# Interface mutations in a minibinder against a RusA family nuclease

The target is a RusA family crossover junction endodeoxyribonuclease from Burkholderiales. The site spans a strand, a neighbouring helix and nearby loops.

Target sequence: MPARSPVAPDPIALPLQQPVTLMLPYPVSANRYWRSYVVQGHVQTVVSSEAKAYRREVAWLLKIAKIREPIFGRIALTVTLHPKMPQDARQRMRKYGDQWEDGVSCIDLDNSLKILLDALKGRVFIDDRFVWRIHAERGEPTAEAHVEVTIARVPYVQPQQSLFDSMPLQPLIEDPFES

Starting binder, 73 residues: QYPAYRVKVEHDGKKYDITLTVEDPQYMQRLVFLGRQNPHKGEVYKKAIRILLKRTKSERVRANLLEALEALS

Folding the sequences together gives this model.
């Protein structure tokens, strides 16, 4: 089916004017967030009780941050995932040096994005198609595992006629006006 | 940028000096997150909020404090 045209935002009515950074709970693993059953020969996937709890927690944190309705228009998400500091971190640092974090247990970034996008949908943005940019990275281990999410608007750009003038019609190797 | 409110809290025999920037939504979100994650911190934060609720005359500050208290409860 063809994609529906996006509704242009009212510039005066746009609520989020500066980036907002939030601390959110460490995502539940994907295999515990969605559960699959075979029902009458068909696989069905449902949201688990752990996923419902995660969504509620995020909803409260968004409310406290005064994000009470979806932000209209394009958004950018910047995500930093912080796993829990292991109790033996100093021993690992002595043993493995600058590679000590490679052994720290952490959910995959792509799975964490799936969980985060699910929890933010309908609360931060209306539809996934308006998520214009995502930057995600692992951060250092912390005393308590968590994820930091920065939410920002992505500006709209006026159409540019120059996008349609761009193709050179001849080689750029030689200028015919030079002797 | 936001007004800061200092509150002294005693909990389980220890004293805490808590500074609340109640009108900063990002600060309050972090405080609620930390208090929900760690029940000990949550109890300390709730005590600080209750003390400030007795002091404040601002309806906006009061509303923010009540919302945070509900989230921590």
């Amino acid at each position: 089916m063809p994609a529906r045209s996006p509704v242009a935002p009212d510039p005066i009515a746009l609520p989020l004017q500066q980036p907002v950074t939030l601390m959110l709970p460490y995502p539940v693993s994907a295999n515990r967030y969605w559960r699959s059953y075979v029902v009458q020969g068909h696989v069905q996937t449902v949201v688990s009780s752990e996923a419902k709890a995660y969504r509620r927690e995020v909803a409260w944190l968004l409310k406290i941050a005064k994000i009470r309705e979806p932000i209209f228009g394009r958004i950018a998400l910047t995500v930093t995932l912080h796993p829990k500091m292991p109790q033996d971190a100093r021993q690992r640092m002595r043993k493995y040096g600058d590679q000590w974090e490679d052994g720290v247990s952490c959910i995959d970034l792509d799975n964490s994005l799936k969980i985060l996008l699910d929890a933010l949908k309908g609360r931060v943005f209306i539809d996934d198609r308006f998520v214009w940019r995502i930057h995600a990275e692992r951060g250092e281990p912390t005393a308590e595992a968590h994820v930091e999410v920065t939410i920002a608007r992505v500006p709209y750009v006026q159409p540019q006629q120059s996008l349609f003038d761009s193709m050179p019609l001849q080689p750029l190797i030689e200028d015919p006006f030079e002797s | 940028q936001y007004p800061a409110y200092r509150v002294k809290v005693e909990h389980d025999g220890k004293k805490y000096d808590i500074t609340l920037t109640v009108e900063d939504p990002q600060y309050m979100q972090r405080l609620v997150f930390l208090g929900r994650q760690n029940p000990h911190k949550g109890e300390v934060y709730k005590k600080a909020i209750r003390i400030l609720l007795k002091r404040t005359k601002s309806e906006r500050v009061r509303a923010n404090l009540l919302e945070a208290l509900e989230a921590l409860s």

All structures and binding outcomes here are computed predictions, not measurements.

Binder helix 1 lies against the target strand from Val20 to Leu24 and reaches Glu57, Leu61, Ile64 and Ala65 on the target helix. Binder helix 3 meets target Trp60 and Ile64 and the basic residues Lys63, Lys66 and Arg68. Each trial mutates the template, meaning the best binder so far, and is compared with it.

## Trial 1

With p.Gln29Met + p.Glu70Asp, predicted binding is far weaker. In the template, Gln29 of helix 1 hydrogen-bonds to the backbone of target Met23, and Glu70 of helix 3 rests on target Trp60. The variant cannot be placed reliably. Methionine lacks the amide and aspartate has less reach, so either could be responsible.

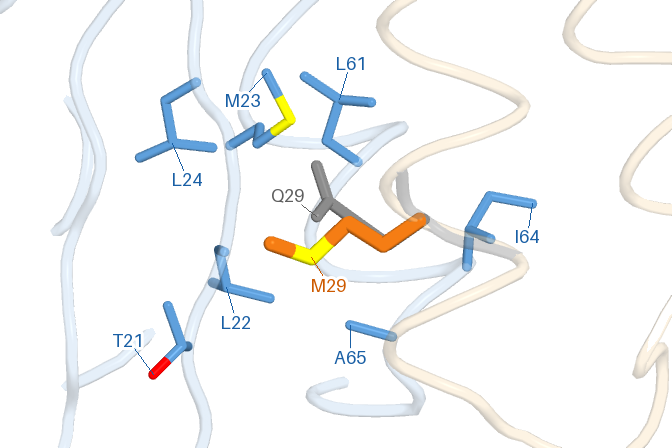
The p.Gln29Met variant laid onto the template's pose, with the old side chain gray, the new one orange and target residues, including Leu22, Met23 and Leu61, blue. Throughout, dashed lines are the polar contacts of just the one model drawn; the text goes by what most predictions agree on, which may be fewer bonds.

## Trial 2

The p.Ala68Val variant is predicted to bind much more weakly. Ala68 of binder helix 3 only grazes target Ile64, and valine makes no lasting contact. Binder Asn64 loses its hydrogen bond to target Lys66, while binder Glu67 loses target Lys63 and Arg68. The branched side chain may disturb how helix 3 sits.

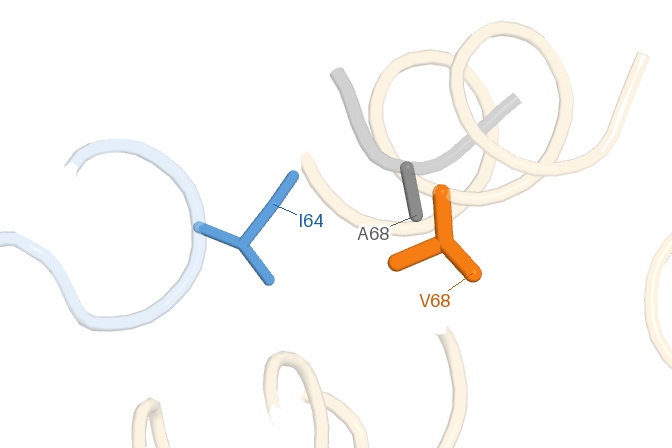
Mutation p.Ala68Val beside target Ile64.

## Trial 3

Predicted binding is far weaker for p.Gln29Tyr + p.Gln37Tyr, both in helix 1. Binder Tyr29 keeps the backbone bond to target Met23 and adds target Ile64, while position 37 trades target Glu144 for a hydrogen bond to Glu57. However, binder Gln26 loses target Val20 and Thr21, and binder Pro25 loses target Ala65, suggesting that the added bulk displaces the start of the helix.

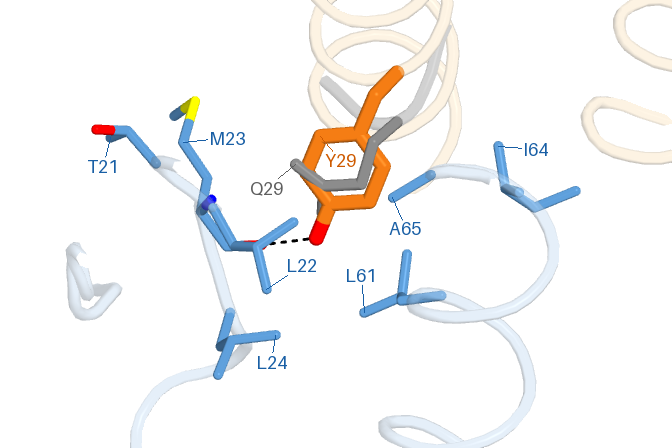
Mutation p.Gln29Tyr among target Leu22, Met23, Leu61 and Ile64.

## Trial 4

The combination p.Arg30Ala + p.Asn38Asp + p.Gly42Arg is predicted to bind far more weakly, and no dependable complex emerges. Alanine removes the helix 1 side chain that lies on target Met23 and pairs with Glu148. Binder loop residue 38 becomes acidic near target Glu144, while position 42 in helix 2 has no stable target contact to lose. Their effects cannot be separated.

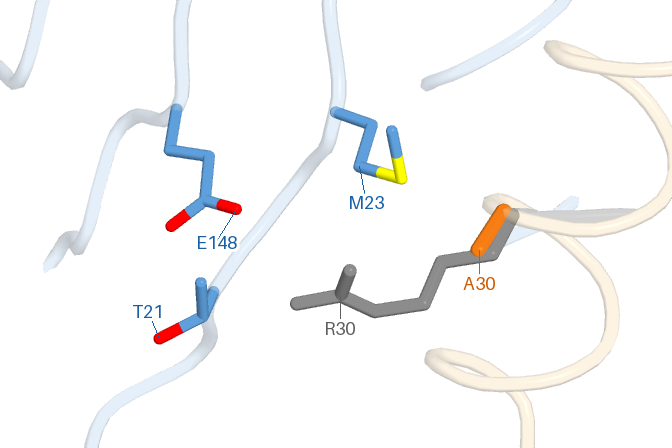
Mutation p.Arg30Ala with target Thr21, Met23 and Glu148.

## Trial 5

For p.Gln26Arg + p.Gln37Ala + p.Glu67Gln, predicted binding is much weaker, and the binder's placement is uncertain. The template's Gln26 hydrogen-bonds to the backbone of target Thr21, its Gln37 touches target Glu144, and its Glu67 forms salt bridges with target Lys66 and Arg68. Removing the charge that faces this basic patch is a plausible cause, though not an isolated one.

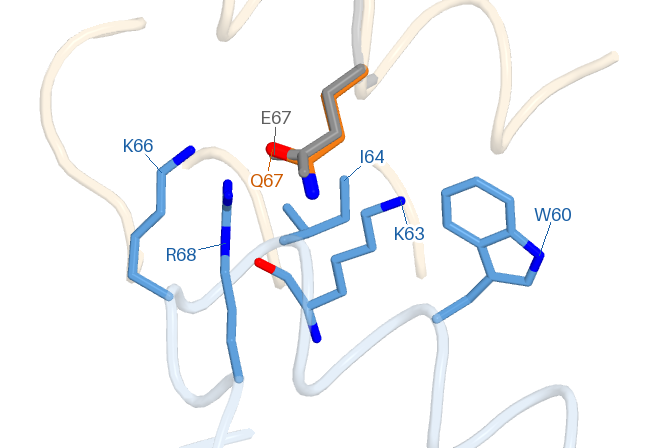
The p.Glu67Gln variant laid onto the template's pose, with target Lys63, Lys66 and Arg68.

## Trial 6

The p.Ala71Val variant is predicted to bind more tightly and becomes the template. Like alanine, this helix 3 valine contacts target Trp60 and Ile64, but probably covers their hydrophobic surface more fully. Binder Arg36 gains contact with target Trp60 as binder Glu70 loses it, and binder Glu67 adds a salt bridge to target Lys63.

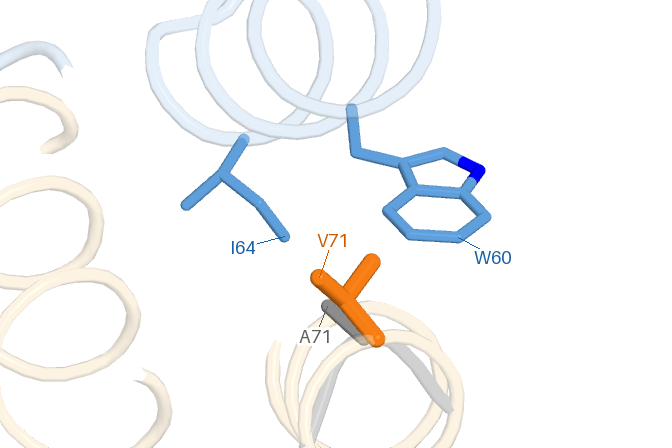
Mutation p.Ala71Val at target Trp60 and Ile64, with the old binder laid onto the new pose.

## Trial 7

Introducing p.Gln29Leu + p.Ala68Leu makes predicted binding far weaker, leaving no trustworthy pose. A leucine side chain cannot reproduce the hydrogen bond from binder Gln29 to the backbone of target Met23. At binder position 68, leucine may crowd a spot where alanine just brushes target Ile64.

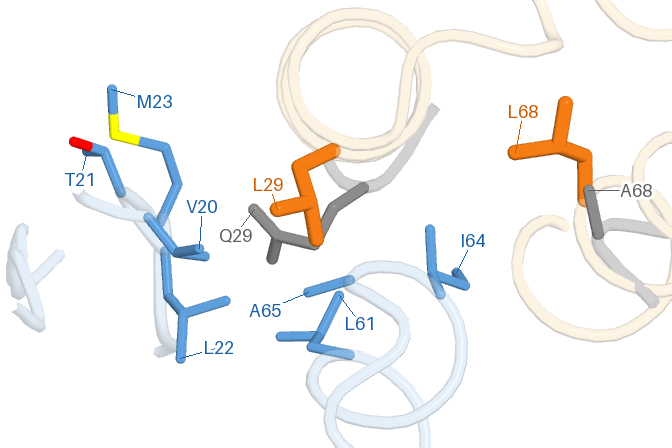
Mutations p.Gln29Leu + p.Ala68Leu with target Leu22, Met23, Leu61 and Ile64.

## Trial 8

With p.Ile49Met + p.Asn64Asp, predicted binding is stronger, and both mutations are carried forward. In binder helix 3, Asp64 replaces a hydrogen bond to target Lys66 with a salt bridge. Position 49 in helix 2 has no persistent target contact before or after, so the charge pair is the likelier explanation, although neither mutation is tested alone.

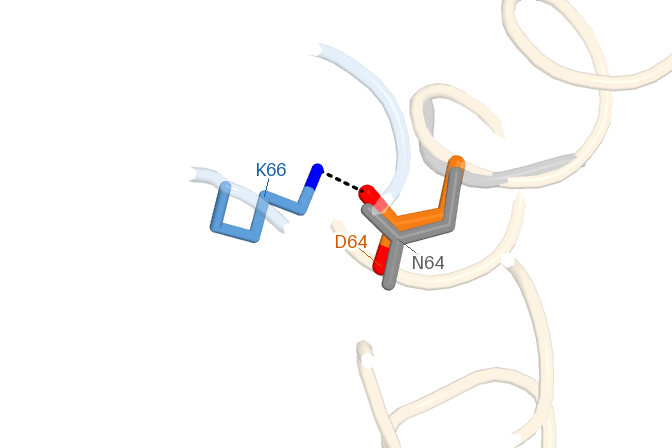
Mutation p.Asn64Asp with target Lys66.

## Trial 9

The p.Gly35Ala variant is predicted to bind far more weakly. Neither residue at this helix 1 position holds a contact with the target. Binder Gln29 gains packing against target Met23, while binder Arg36 loses its packing against target Glu57. These shifts hardly explain so large an effect; the added methyl group may strain the binder's own fold.

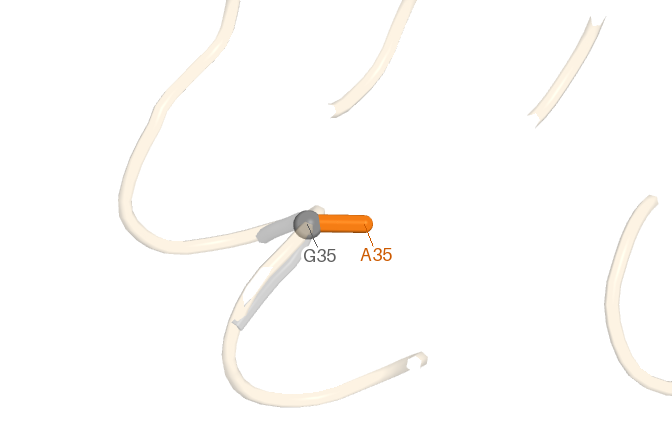
Mutation p.Gly35Ala, with no target residue near enough to draw.

## Trial 10

Predicted binding is stronger with p.Gln29Asn + p.Arg30Lys + p.Gln37Arg, and all three helix 1 mutations enter the template. The shorter Asn29 gives up target Leu61 and Ala65 but retains Leu22 and the Met23 backbone bond. Binder Lys30 lies on target Met23, as arginine does. Where binder Gln37 only skims target Glu144 and Ala145, arginine rests against Glu144 and forms a salt bridge with Glu57, a good match for these acidic residues.

Binder Gln26, Val32 and Leu34 also gain packing with target Thr21, Leu61 and Glu144, respectively. No single mutation can be credited.

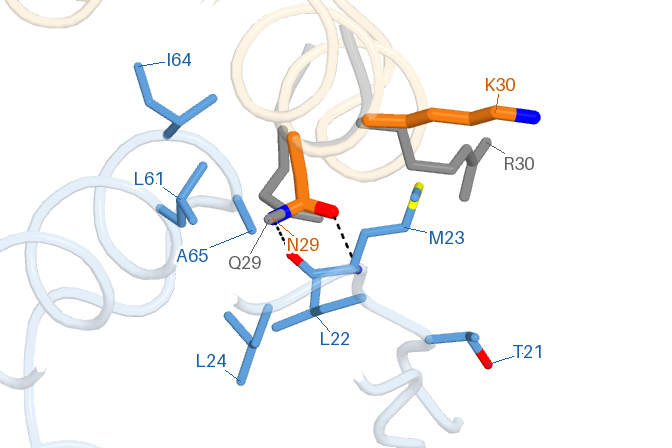
Mutations p.Gln29Asn + p.Arg30Lys with target Leu22, Met23 and Leu61.

## Trial 11

The p.Phe33His + p.Asp64Asn + p.Val71Leu variant is predicted to bind much more weakly and has no well-defined placement. Phe33 of binder helix 1 nestles among target Met23, Leu24, Pro25, Leu61 and His146, a mostly nonpolar setting that may suit histidine poorly. Asparagine also removes the charge facing target Lys66, and leucine may fit target Trp60 and Ile64 less well than valine.

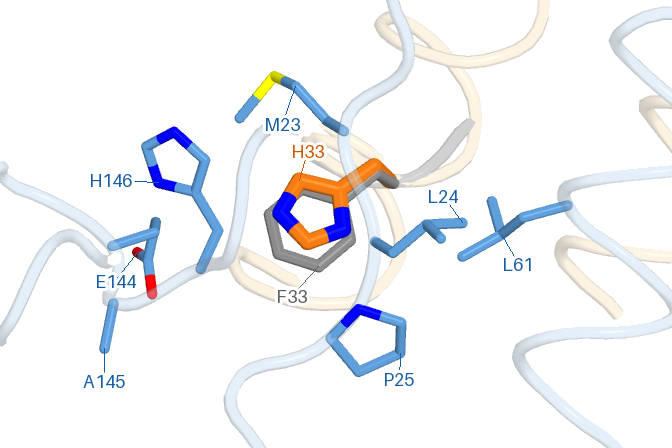
The p.Phe33His variant laid onto the template's pose, with target Met23, Pro25, Leu61 and His146.

## Trial 12

For p.Leu34Arg + p.Arg36Trp in helix 1, predicted binding is weaker. Position 34 leaves target Glu144 and only brushes Met23. Binder Trp36 keeps contact with target Glu57 and Trp60 and adds Leu61, but cannot form the Glu57 salt bridge. The extra hydrophobic contact apparently does not offset these losses.

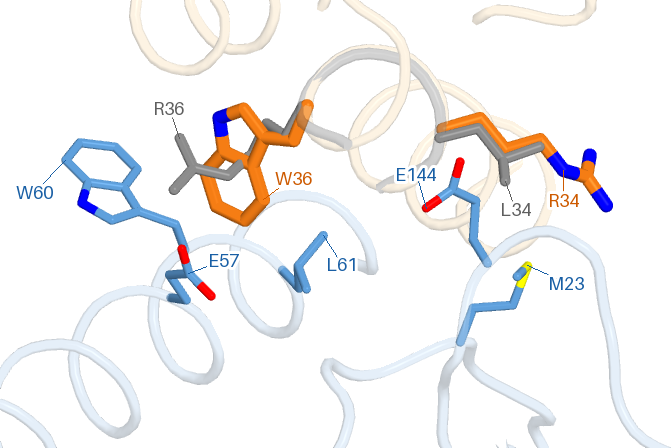
Mutations p.Leu34Arg + p.Arg36Trp with target Met23, Glu57, Trp60 and Glu144.

## Trial 13

Predicted binding is essentially unchanged by p.Gln26Val, and the template keeps glutamine. This helix 1 valine loses the backbone bond to target Thr21 and only lightly touches Val20, Thr21 and Leu22. Binder Leu34 also parts from target Glu144. These contacts therefore seem to contribute little.

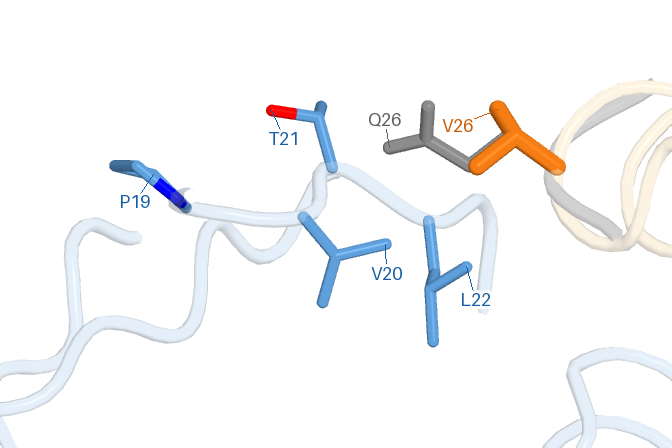
Mutation p.Gln26Val with target Pro19, Val20, Thr21 and Leu22.

## Trial 14

The pair p.Asn29Lys + p.Ala68Tyr is predicted to bind far more weakly, with no credible pose to inspect. Lysine replaces the amide bonded to the backbone of target Met23 and would bring a charge into nonpolar surroundings. Tyrosine may be too large for alanine's place near target Ile64.

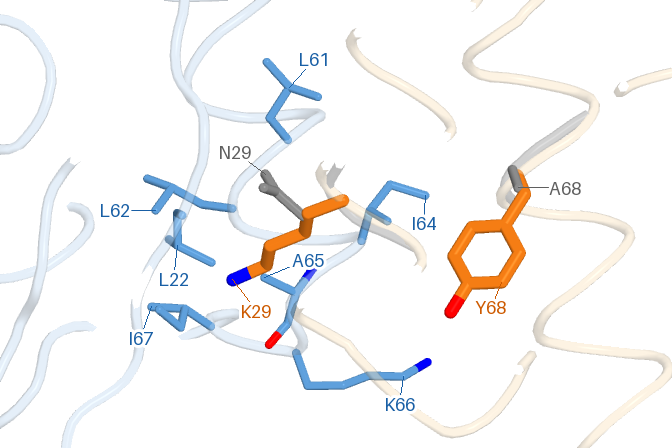
The p.Asn29Lys + p.Ala68Tyr variant laid onto the template's pose, with target Leu22, Leu61 and Ile64.

## Trial 15

With p.Asn29Leu + p.Glu67Ile, predicted binding is much weaker. Binder Leu29 gains target Leu61, Ile64 and Ala65 but loses the Met23 backbone bond. Binder Ile67 still touches target Lys63 and Ile64, without the salt bridges to Lys63, Lys66 and Arg68. Binder Gln26, Lys30 and Val32 also lose packing. Hydrophobic contact appears to be a poor substitute for the polar interactions removed.

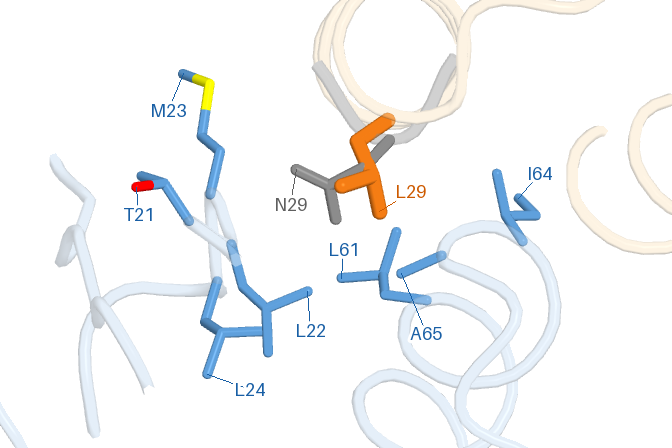
Mutation p.Asn29Leu among target Leu22, Met23, Leu61 and Ala65.

## Trial 16

The p.Asn29Gln + p.Leu34His + p.Asp64Lys variant is predicted to bind far more weakly. Binder Gln29 keeps the backbone bond, His34 moves from target Glu144 to Met23, and binder Val32 loses target Leu61 and Ile64. Binder Lys64 puts a positive charge beside target Lys66, so repulsion in place of a salt bridge probably contributes.

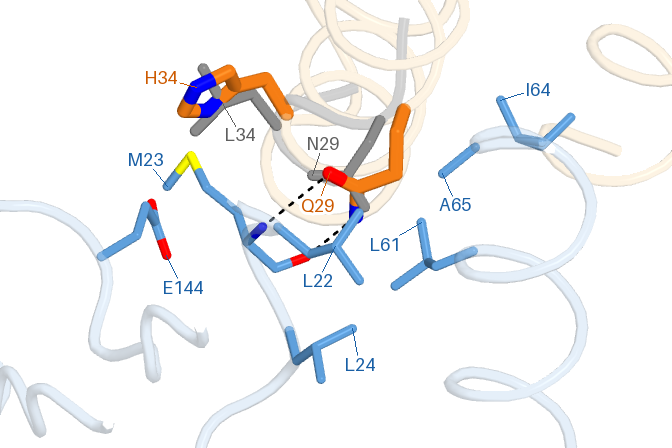
Mutations p.Asn29Gln + p.Leu34His with target Leu22, Met23, Leu61 and Glu144.

## Trial 17

Predicted binding is weaker for p.Asn29Gln + p.Asn38Asp + p.Asp64Ile. Binder Gln29 keeps the backbone bond and adds packing with target Met23, Leu61 and Ala65, although binder Gln26, Val32 and Leu34 lose contacts. Binder Asp38 sits near the like-charged target Glu144, and isoleucine forfeits the salt bridge to target Lys66. Both charge changes may be costly.

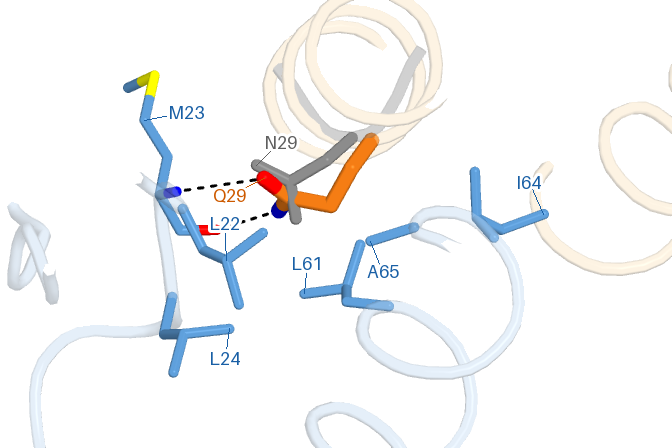
Mutation p.Asn29Gln with target Leu22, Met23, Leu61 and Ala65.

## Trial 18

The p.Ala68Asp variant is predicted to bind more weakly. Like alanine, aspartate only grazes target Ile64, and it finds no charged partner. Binder Asn29 gains a hydrogen bond to the backbone of target Leu61, but binder Val32 and Leu34 lose target Leu61 and Glu144, respectively. The larger side chain may shift the binder.

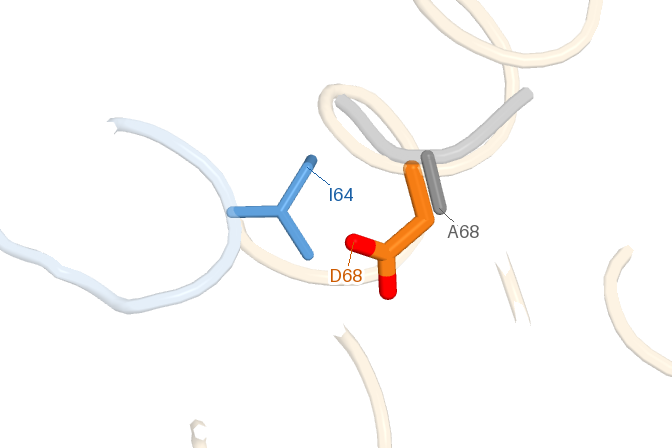
Mutation p.Ala68Asp beside target Ile64.

## Final design

The best design is the template from trial 10, which is predicted to bind far more tightly than the start and has a confidently modelled interface. It carries p.Gln29Asn + p.Arg30Lys + p.Gln37Arg + p.Ile49Met + p.Asn64Asp + p.Ala71Val.

Final sequence: QYPAYRVKVEHDGKKYDITLTVEDPQYMNKLVFLGRRNPHKGEVYKKAMRILLKRTKSERVRADLLEALEVLS

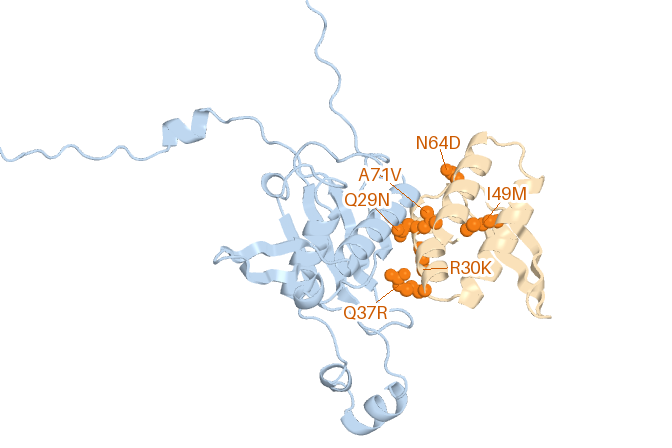
The final complex, with the target pale blue, the binder pale orange and side chains that differ from the start as orange spheres.

## What this target wants from a binder

On binder helix 1, the predictions favor an amide at position 29, asparagine in the best design, bonded to the backbone of target Met23. Binder Val32 and Phe33 cover the nonpolar surface around target Leu61, Lys30 lies on target Met23, and arginines at 36 and 37 pair with target Glu57. Binder position 26 tolerates valine.

On helix 3, they favor acidic residues at 64 and 67, facing the target's Lys63, Lys66 and Arg68 patch, and valine at 71 against target Trp60 and Ile64. Of these preferences, only valine at 71 is isolated as a gain; the others rest on modelled contacts and combined mutations.

Single mutations argue against enlarging binder Gly35 or Ala68, even though neither makes much contact. Less directly, the predictions favor avoiding hydrophobic, aromatic or basic residues at binder position 29, the loss of salt bridges, and like charges beside target Lys66 or Glu144.